# Fitting a minibinder to the sheet and helix of YciN

The site on YciN, a protein from Escherichia coli O157:H7, poses a mixed chemical problem. Its strands offer backbone groups for hydrogen bonding, a neighboring helix and loop display aromatic and aliphatic side chains, and charged residues lie around the rim. A binder has to cover the oily parts without stranding polar groups away from water.

Target sequence: MNKETQPIDRETLLKEANKIIREHEDTLAGIEATGVTQRNGVLVFTGDYFLDEQGLPTAKSTAVFNMFKHLAHVLSEKYHLVD

Starting minibinder, 81 residues: SPPDHEIPEEIVEVAEELRDILKKYPVEVLDAGGFRVYLFFSPERGRDFAIMYHPDEPHVLKVLALDPDPSRRRAAVVFVN

This is the structural model for those sequences.
């Protein structure tokens, strides 16, 4: 069953990814997957990562990385990106 | 489907090329928050990057495309190996 993934276009994939982001209880306000690509069968999501005034990562930056890691794991099992 | 100009394929390329980059370019290496961080300028892409690695997740690179303009900054998680 999980040996094959379904084709999906970029726009639809980003909608699915952002739906997952919005559904998280820990409220990742302002976090958005604005881009996606694929390498070696693994999806790579991109977006803003929210620095503080000194240009240093914040707790929100950590949340971005954790969410994009989660999205890559969950959605790579279901989909592969097509042109 | 419309082209998506906001996804930086360059981020994936930089992460996959890290070993070659360490040989070719001046790279600043530092440790921050348990991460090993590689900072460098990519002449081909005209942009600074930070690639962050944690020893507990050796196949996971956290990549930042840096820019003084917050609207041009991008982050990604790239799985390598």
């Amino acid at each position: 069953m999980n040996k094959e993934t379904q084709p999906i276009d970029r726009e639809t994939l980003l909608k699915e990814a952002n739906k997952i982001i919005r559904e998280h209880e820990d409220t990742l306000a302002g976090i958005e997957a604005t881009g996606v690509t694929q390498r070696n069968g693994v999806l790579v999501f991109t977006g803003d990562y929210f620095l503080d005034e000194q240009g240093l990562p914040t707790a929100k930056s950590t949340a971005v990385f954790n969410m994009f890691k989660h999205l890559a794991h969950v959605l790579s099992e279901k989909y592969h990106l097509v042109d | 489907s419309p082209p998506d100009h906001e996804i930086p394929e360059e981020i994936v390329e930089v992460a996959e090329e890290l070993r070659d980059i360490l040989k070719k370019y001046p790279v600043e290496v530092l440790d921050a928050g348990g991460f090993r961080v590689y900072l460098f300028f990519s002449p081909e892409r005209g942009r600074d990057f930070a690639i962050m690695y944690h020893p507990d997740e050796p196949h996971v690179l956290k990549v930042l495309a840096l820019d003084p303009d917050p609207s041009r900054r991008r982050a990604a998680v790239v799985f390598v190996n």

All structures and changes in binding described here come from computation, and none has been checked by experiment.

At the outset, binder strand 5 pairs with the target backbone at Gly47, strand 4 meets target Tyr49 and Phe65, and helix 1 rests on the target's sheet. Every edit is in the binder, and each mutant is compared with the parent sequence, meaning the best design up to that point.

## Around target Tyr49 and Phe65

The edit p.Pro70Tyr replaces a loop proline that only grazes target Asp48. The mutant ranks lower and is set aside. It cannot be placed reliably on the target, so contacts offer no explanation; perhaps the loop depends on proline's rigidity.

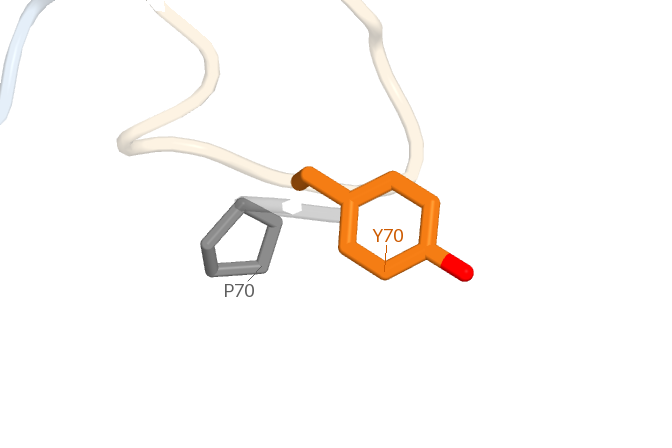
The p.Pro70Tyr site, with the old binder overlaid on the new pose, the old side chain gray and the new one orange; target residues, blue in other close-ups, are too distant to draw. Here and below, any dashes link polar atoms that lie close in one sampled model; a bond that most other predictions lack is treated as absent in the text.

In p.His54Arg + p.Lys62Met, the loop histidine has no lasting target partner, while the strand 4 lysine lies against target Phe65. This mutant comes out far ahead in the prediction and becomes the parent sequence. Binder Arg54 now reaches target Phe65, Met62 nestles among target Tyr49, Val64 and Phe65, and binder Phe35 gains target Pro57 and Thr62. Methionine plausibly suits this oily patch because it offers a flexible chain with no charge to bury, but the credit cannot be divided between the edits.

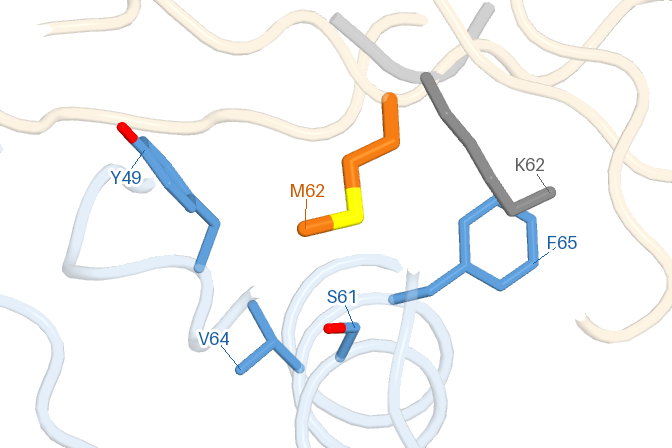
The p.Lys62Met edit beside target Tyr49, Ser61, Val64 and Phe65.

Further along strand 4, p.Leu64Val shortens a side chain that touches target Tyr49 and Leu51. The result is expected to be a much weaker binder and is dropped. Valine keeps both partners, but binder Met62 loses target Tyr49 and Val64. Leucine's reach may set a spacing that lets its neighbors fit.

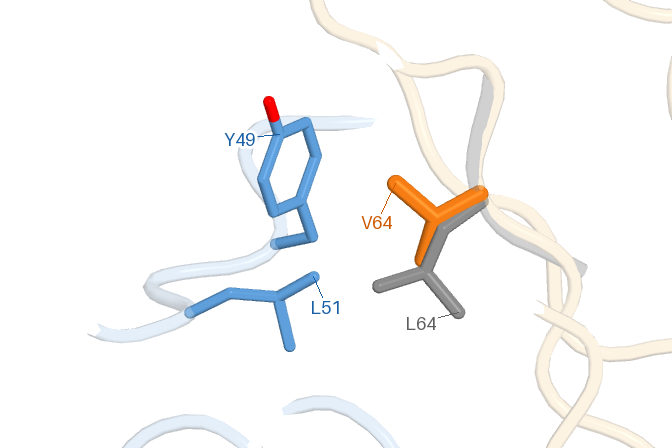
The p.Leu64Val edit with target Tyr49 and Leu51.

On strand 2, p.Phe35Gln removes a ring that rests against target Pro57, Thr62 and Phe65. The edit is predicted to be very harmful, so phenylalanine stays. Glutamine hydrogen-bonds to target Thr62 but gives up the packing. A polar bond, made in competition with water, probably cannot repay that loss.

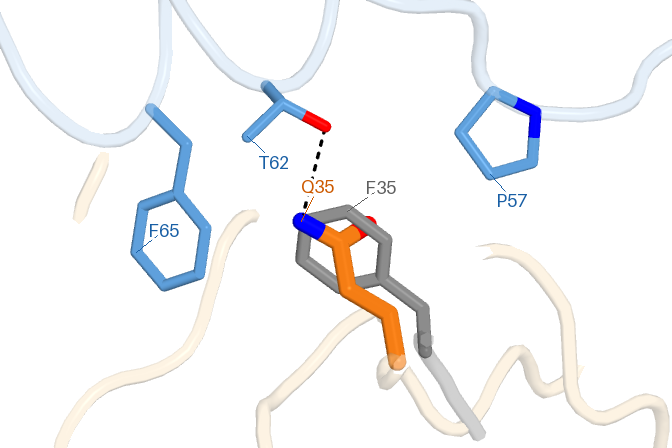
Target Pro57, Thr62 and Phe65 around p.Phe35Gln.

## The rim and the flanks of strand 5

The helix 1 edit p.His5Glu changes a residue in marginal contact with target Arg10. It is predicted to be harmless, though no real help, and is not kept. Glutamate forms a salt bridge with Arg10 but also approaches target Asp83, so attraction and repulsion may cancel.

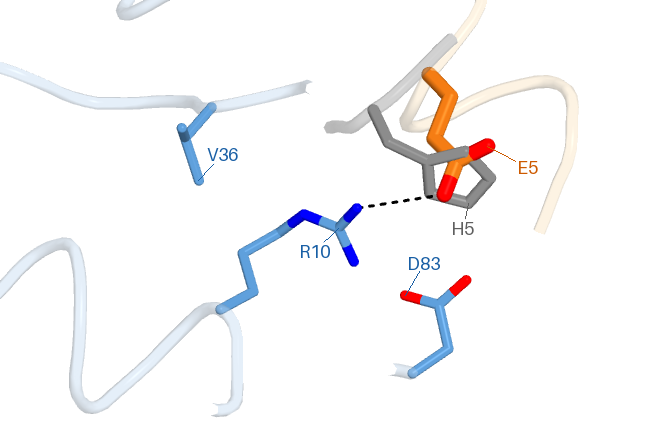
The p.His5Glu edit near target Arg10, Val36 and Asp83.

With p.Arg73Glu, the charge is reversed on a loop residue that leans on target Tyr49. The mutant ranks far lower and is discarded. No dependable bound arrangement emerges, which leaves the cause uncertain. Arginine generally sits well against aromatic rings, whereas glutamate might be repelled by nearby target Asp48.

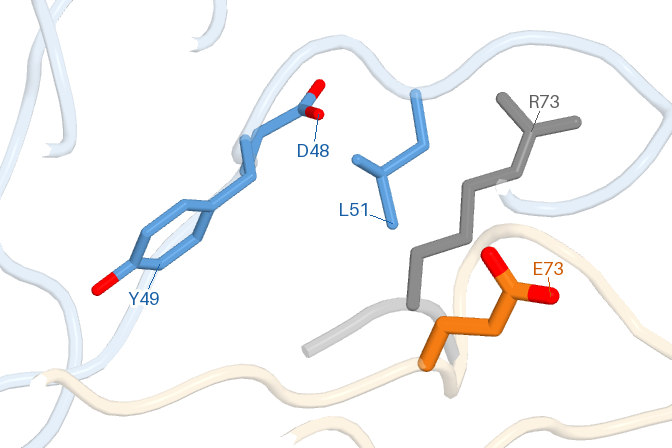
Target Asp48, Tyr49 and Leu51 around p.Arg73Glu.

On strand 5, p.Phe79His alters the ring covering target Lys69 and Ala72. This is expected to hurt badly, and the parent sequence stands. Histidine merely brushes Lys69 and no longer meets Ala72. The smaller, more polar ring seems a poor match for alanine's methyl group and lysine's hydrocarbon stem.

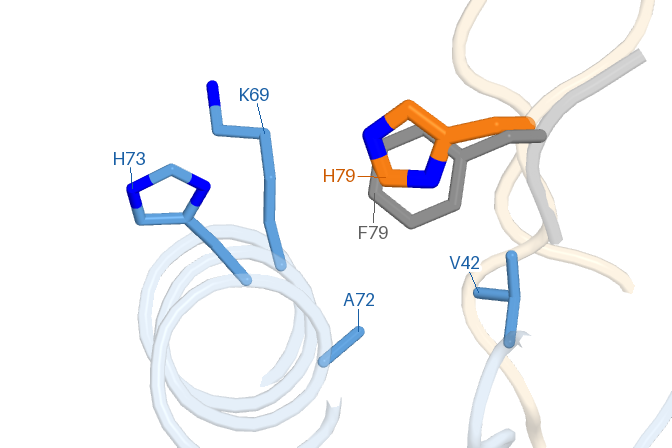
The p.Phe79His edit with target Val42, Lys69, Ala72 and His73.

## The target loop from Tyr49 to Pro57

The mutant p.Val12Ile + p.Leu64Val changes a helix 1 valine touching target Arg39 and Val44, together with the leucine on target Tyr49 and Leu51. It falls far behind in the prediction and is rejected. The binder shifts, leaving Ile12 without a stable partner and Val64 with only target Leu51. Since the edit at 64 is very costly alone, isoleucine's own effect remains unknown.

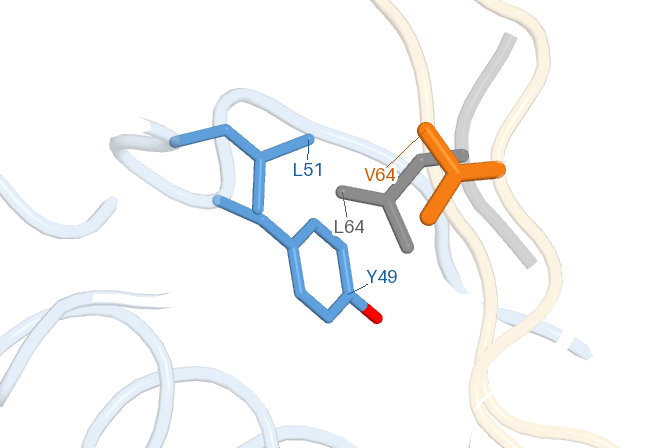
The p.Leu64Val edit of the double mutant, beside target Tyr49 and Leu51.

On strand 2, p.Leu39Arg replaces a leucine that makes no consistent contact with the target. The mutant is expected to be a stronger binder and takes over as the parent sequence. The new arginine hydrogen-bonds to the backbone of target Gln54 and Gly55. Its length and hydrogen-bond donors probably let it reach loop carbonyls that leucine cannot use.

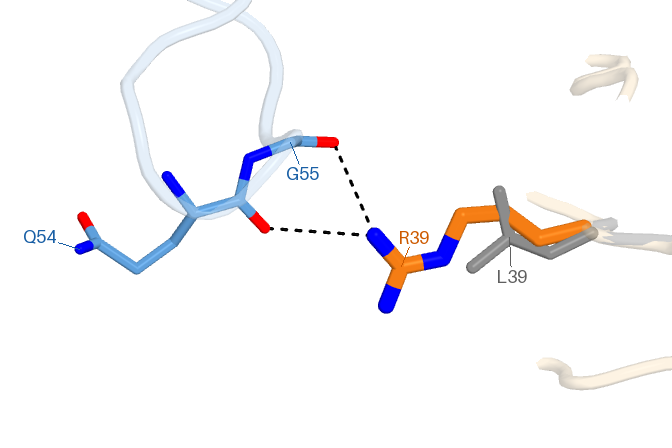
Target Gln54 and Gly55 beside p.Leu39Arg.

In this new background, p.Leu64Val again trims the leucine spanning target Tyr49 and Leu51. It ranks far lower, and leucine is retained. Valine holds only Leu51, and binder Phe35 parts from target Thr62. New polar contacts elsewhere apparently cannot make up for the shorter reach.

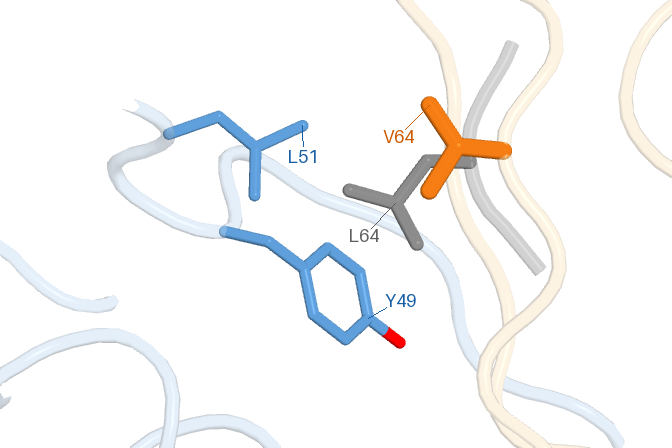
The p.Leu64Val edit in the arginine-bearing background, with target Tyr49 and Leu51.

The pair p.His5Trp + p.Met62Thr replaces a histidine now resting on target Arg10 and the methionine among target Tyr49, Val64 and Phe65. Together they are predicted to be very harmful, and neither is kept. Tryptophan finds no regular partner, while threonine touches and hydrogen-bonds to Tyr49 but misses Val64 and Phe65. Uncovering that oily patch is a likely cost, although the edits are not tested separately.

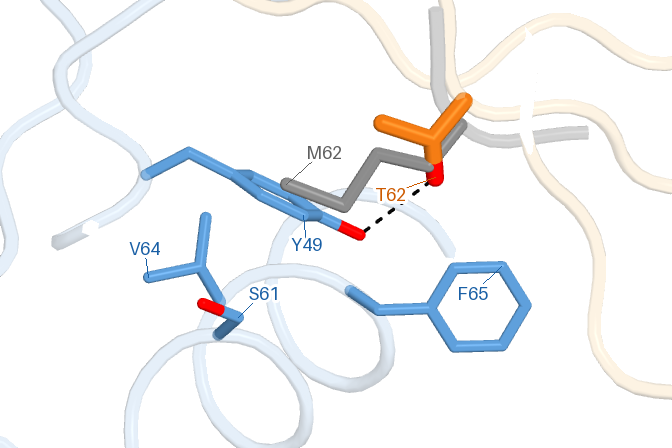
The p.Met62Thr edit amid target Tyr49, Ser61, Val64 and Phe65.

## Binder helix 1 on the target sheet

The edit p.Glu9Gly strips away a side chain that only skims target Thr37 and Arg39. The mutant ranks about level and is not carried forward. Glycine's backbone hydrogen-bonds to target Arg39, and binder Glu6 gains a salt bridge to target Arg10, but binder Pro8 loses packing on the sheet. These changes may offset one another.

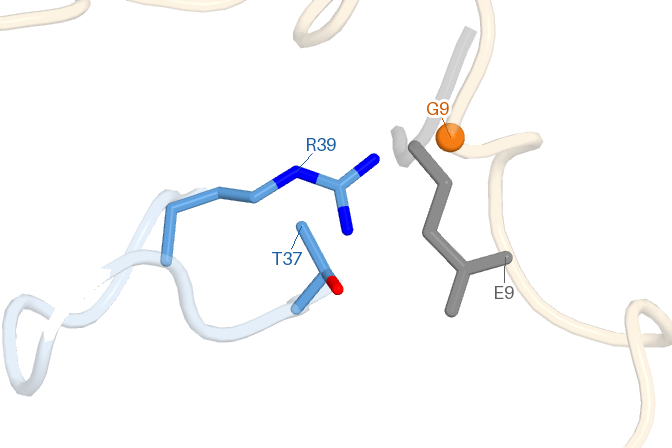
Target Thr37 and Arg39 near p.Glu9Gly.

Next door, p.Pro8Leu replaces a proline lying across target Gly35, Val36, Thr37 and Thr46. It comes out slightly ahead in the prediction and joins the parent sequence. Leucine keeps all those partners except Gly35, while new hydrogen bonds link binder Asp4 to target Thr34 and the binder Ala75 backbone to target Thr46. Releasing proline's backbone constraint may let the helix settle a little better.

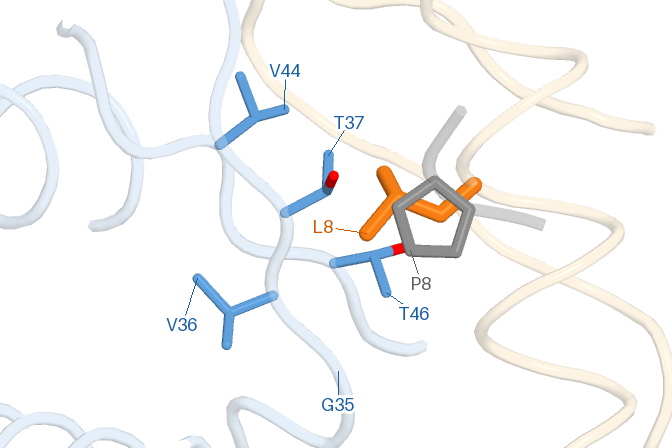
The p.Pro8Leu edit over target Gly35, Val36, Thr37, Val44 and Thr46.

At the same position, p.Leu8Ala cuts back the leucine touching target Val36, Thr37 and Thr46. Predicted binding is essentially unchanged, and leucine stays. Alanine contacts only Thr37, while binder Val12 regains target Val44. This suggests that the earlier small gain owes more to removing proline than to adding bulk.

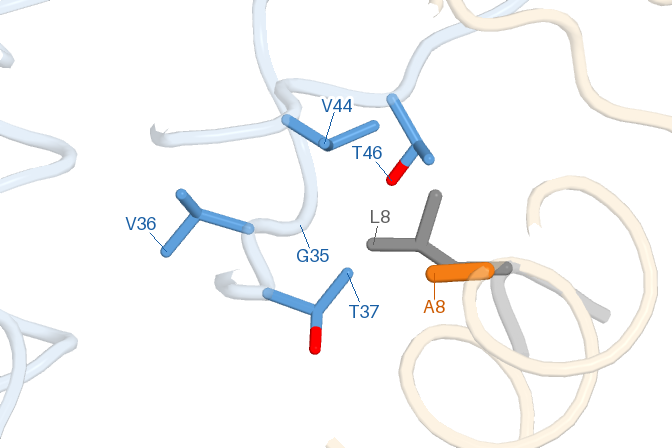
The p.Leu8Ala edit over target Gly35, Val36, Thr37, Val44 and Thr46.

## The paired strand and its surroundings

The strand 5 edit p.Val77Met lengthens a residue seated against target Phe65, Phe68 and Lys69. The mutant is expected to be a weaker binder and is set aside. Methionine keeps the same neighbors, but binder Leu30 loses target Leu56 and binder Ala32 loses target Pro57. Extra length in a space already filled may nudge strand 1 away.

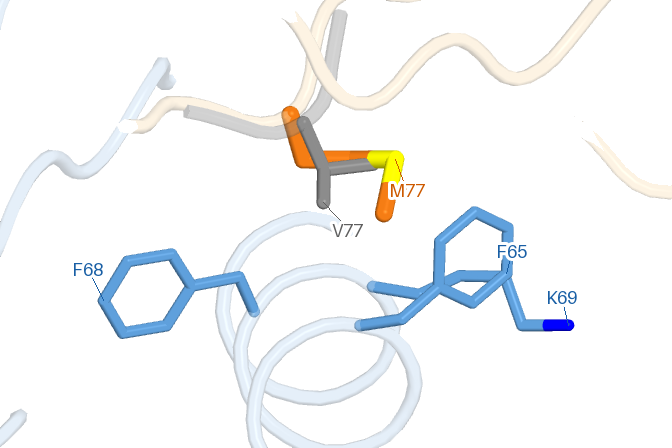
Target Phe65, Phe68 and Lys69 around p.Val77Met.

In p.Leu30Met + p.Arg73His, the original strand 1 leucine touches target Leu56 and the loop arginine touches target Tyr49. The combination comes out behind in the prediction and is dropped. Methionine scarcely reaches Leu56, and histidine lies against target Leu51 instead of Tyr49. Either loss could be responsible, though a role for arginine would agree with the glutamate result.

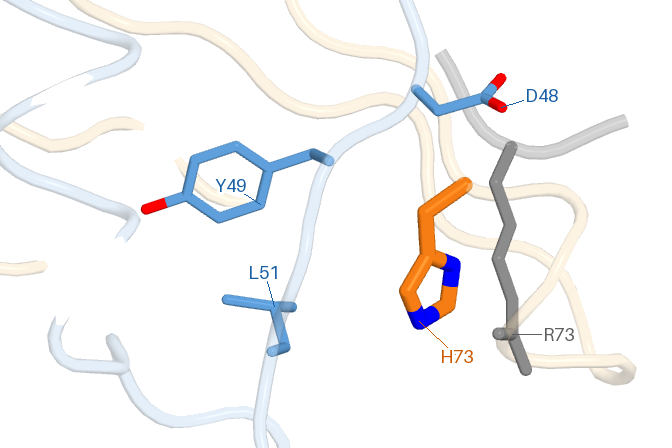
The p.Arg73His edit with target Asp48, Tyr49 and Leu51.

The edit p.Ala75Ser adds a hydroxyl to a strand 5 residue that touches target Tyr49 and hydrogen-bonds through its backbone to target Thr46 and Gly47. It is predicted to be neutral, so alanine remains. Serine preserves these contacts and adds a bond to the backbone of target Asp48, which perhaps only repays the cost of taking the hydroxyl out of water.

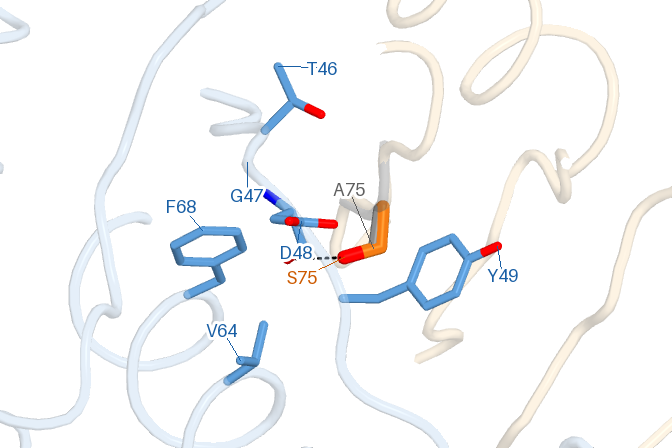
The p.Ala75Ser edit among target Thr46, Gly47, Asp48, Tyr49, Val64 and Phe68.

Back on helix 1, p.Val12Tyr puts a large ring where valine meets target Arg39. The edit is expected to hurt and is not adopted. Tyrosine spreads across target Thr37, Arg39 and Val44, but binder Asp4, Leu8 and Glu16 each lose a contact. The ring may gain its footing by displacing the rest of the helix.

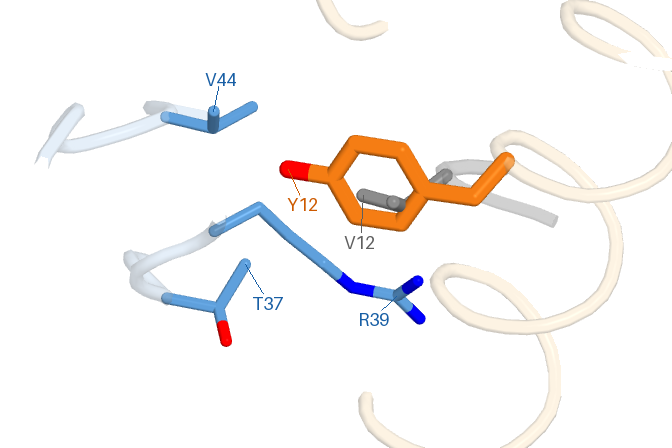
Target Thr37, Arg39 and Val44 beside p.Val12Tyr.

## The whole interface

The best design carries p.Pro8Leu + p.Leu39Arg + p.His54Arg + p.Lys62Met. It ranks far higher than the start, and its interface is modelled with confidence.

Final sequence: SPPDHEILEEIVEVAEELRDILKKYPVEVLDAGGFRVYRFFSPERGRDFAIMYRPDEPHVLMVLALDPDPSRRRAAVVFVN

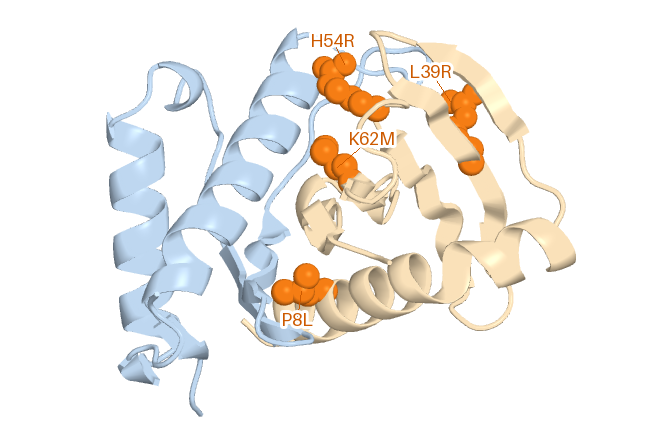
The final complex, with the target pale blue, the binder pale orange and side chains that differ from the start as orange spheres.

The predictions favor a binder that pairs its backbone with target Gly47, using a small residue at position 75, and surrounds that pairing with fitted nonpolar side chains. These are Met62 on target Val64 and Phe65, Leu64 on target Tyr49 and Leu51, Phe35 on target Pro57, Thr62 and Phe65, and compact Val77 and aromatic Phe79 along the target helix. They also favor binder arginines at 39, reaching the target loop's backbone, and at 73, against target Tyr49. Binder Arg54 is supported only in combination with Met62.

Binder helix 1 is more forgiving, accepting glutamate at 5, leucine or alanine at 8 and glycine at 9. The predictions argue against shortening binder position 64, putting polar residues at 35, 79 or probably 62, placing an acid at 73, swapping Pro70 for tyrosine, or adding bulk at 12 or 77. On this surface, an added hydrogen bond is not expected to make up for lost central packing.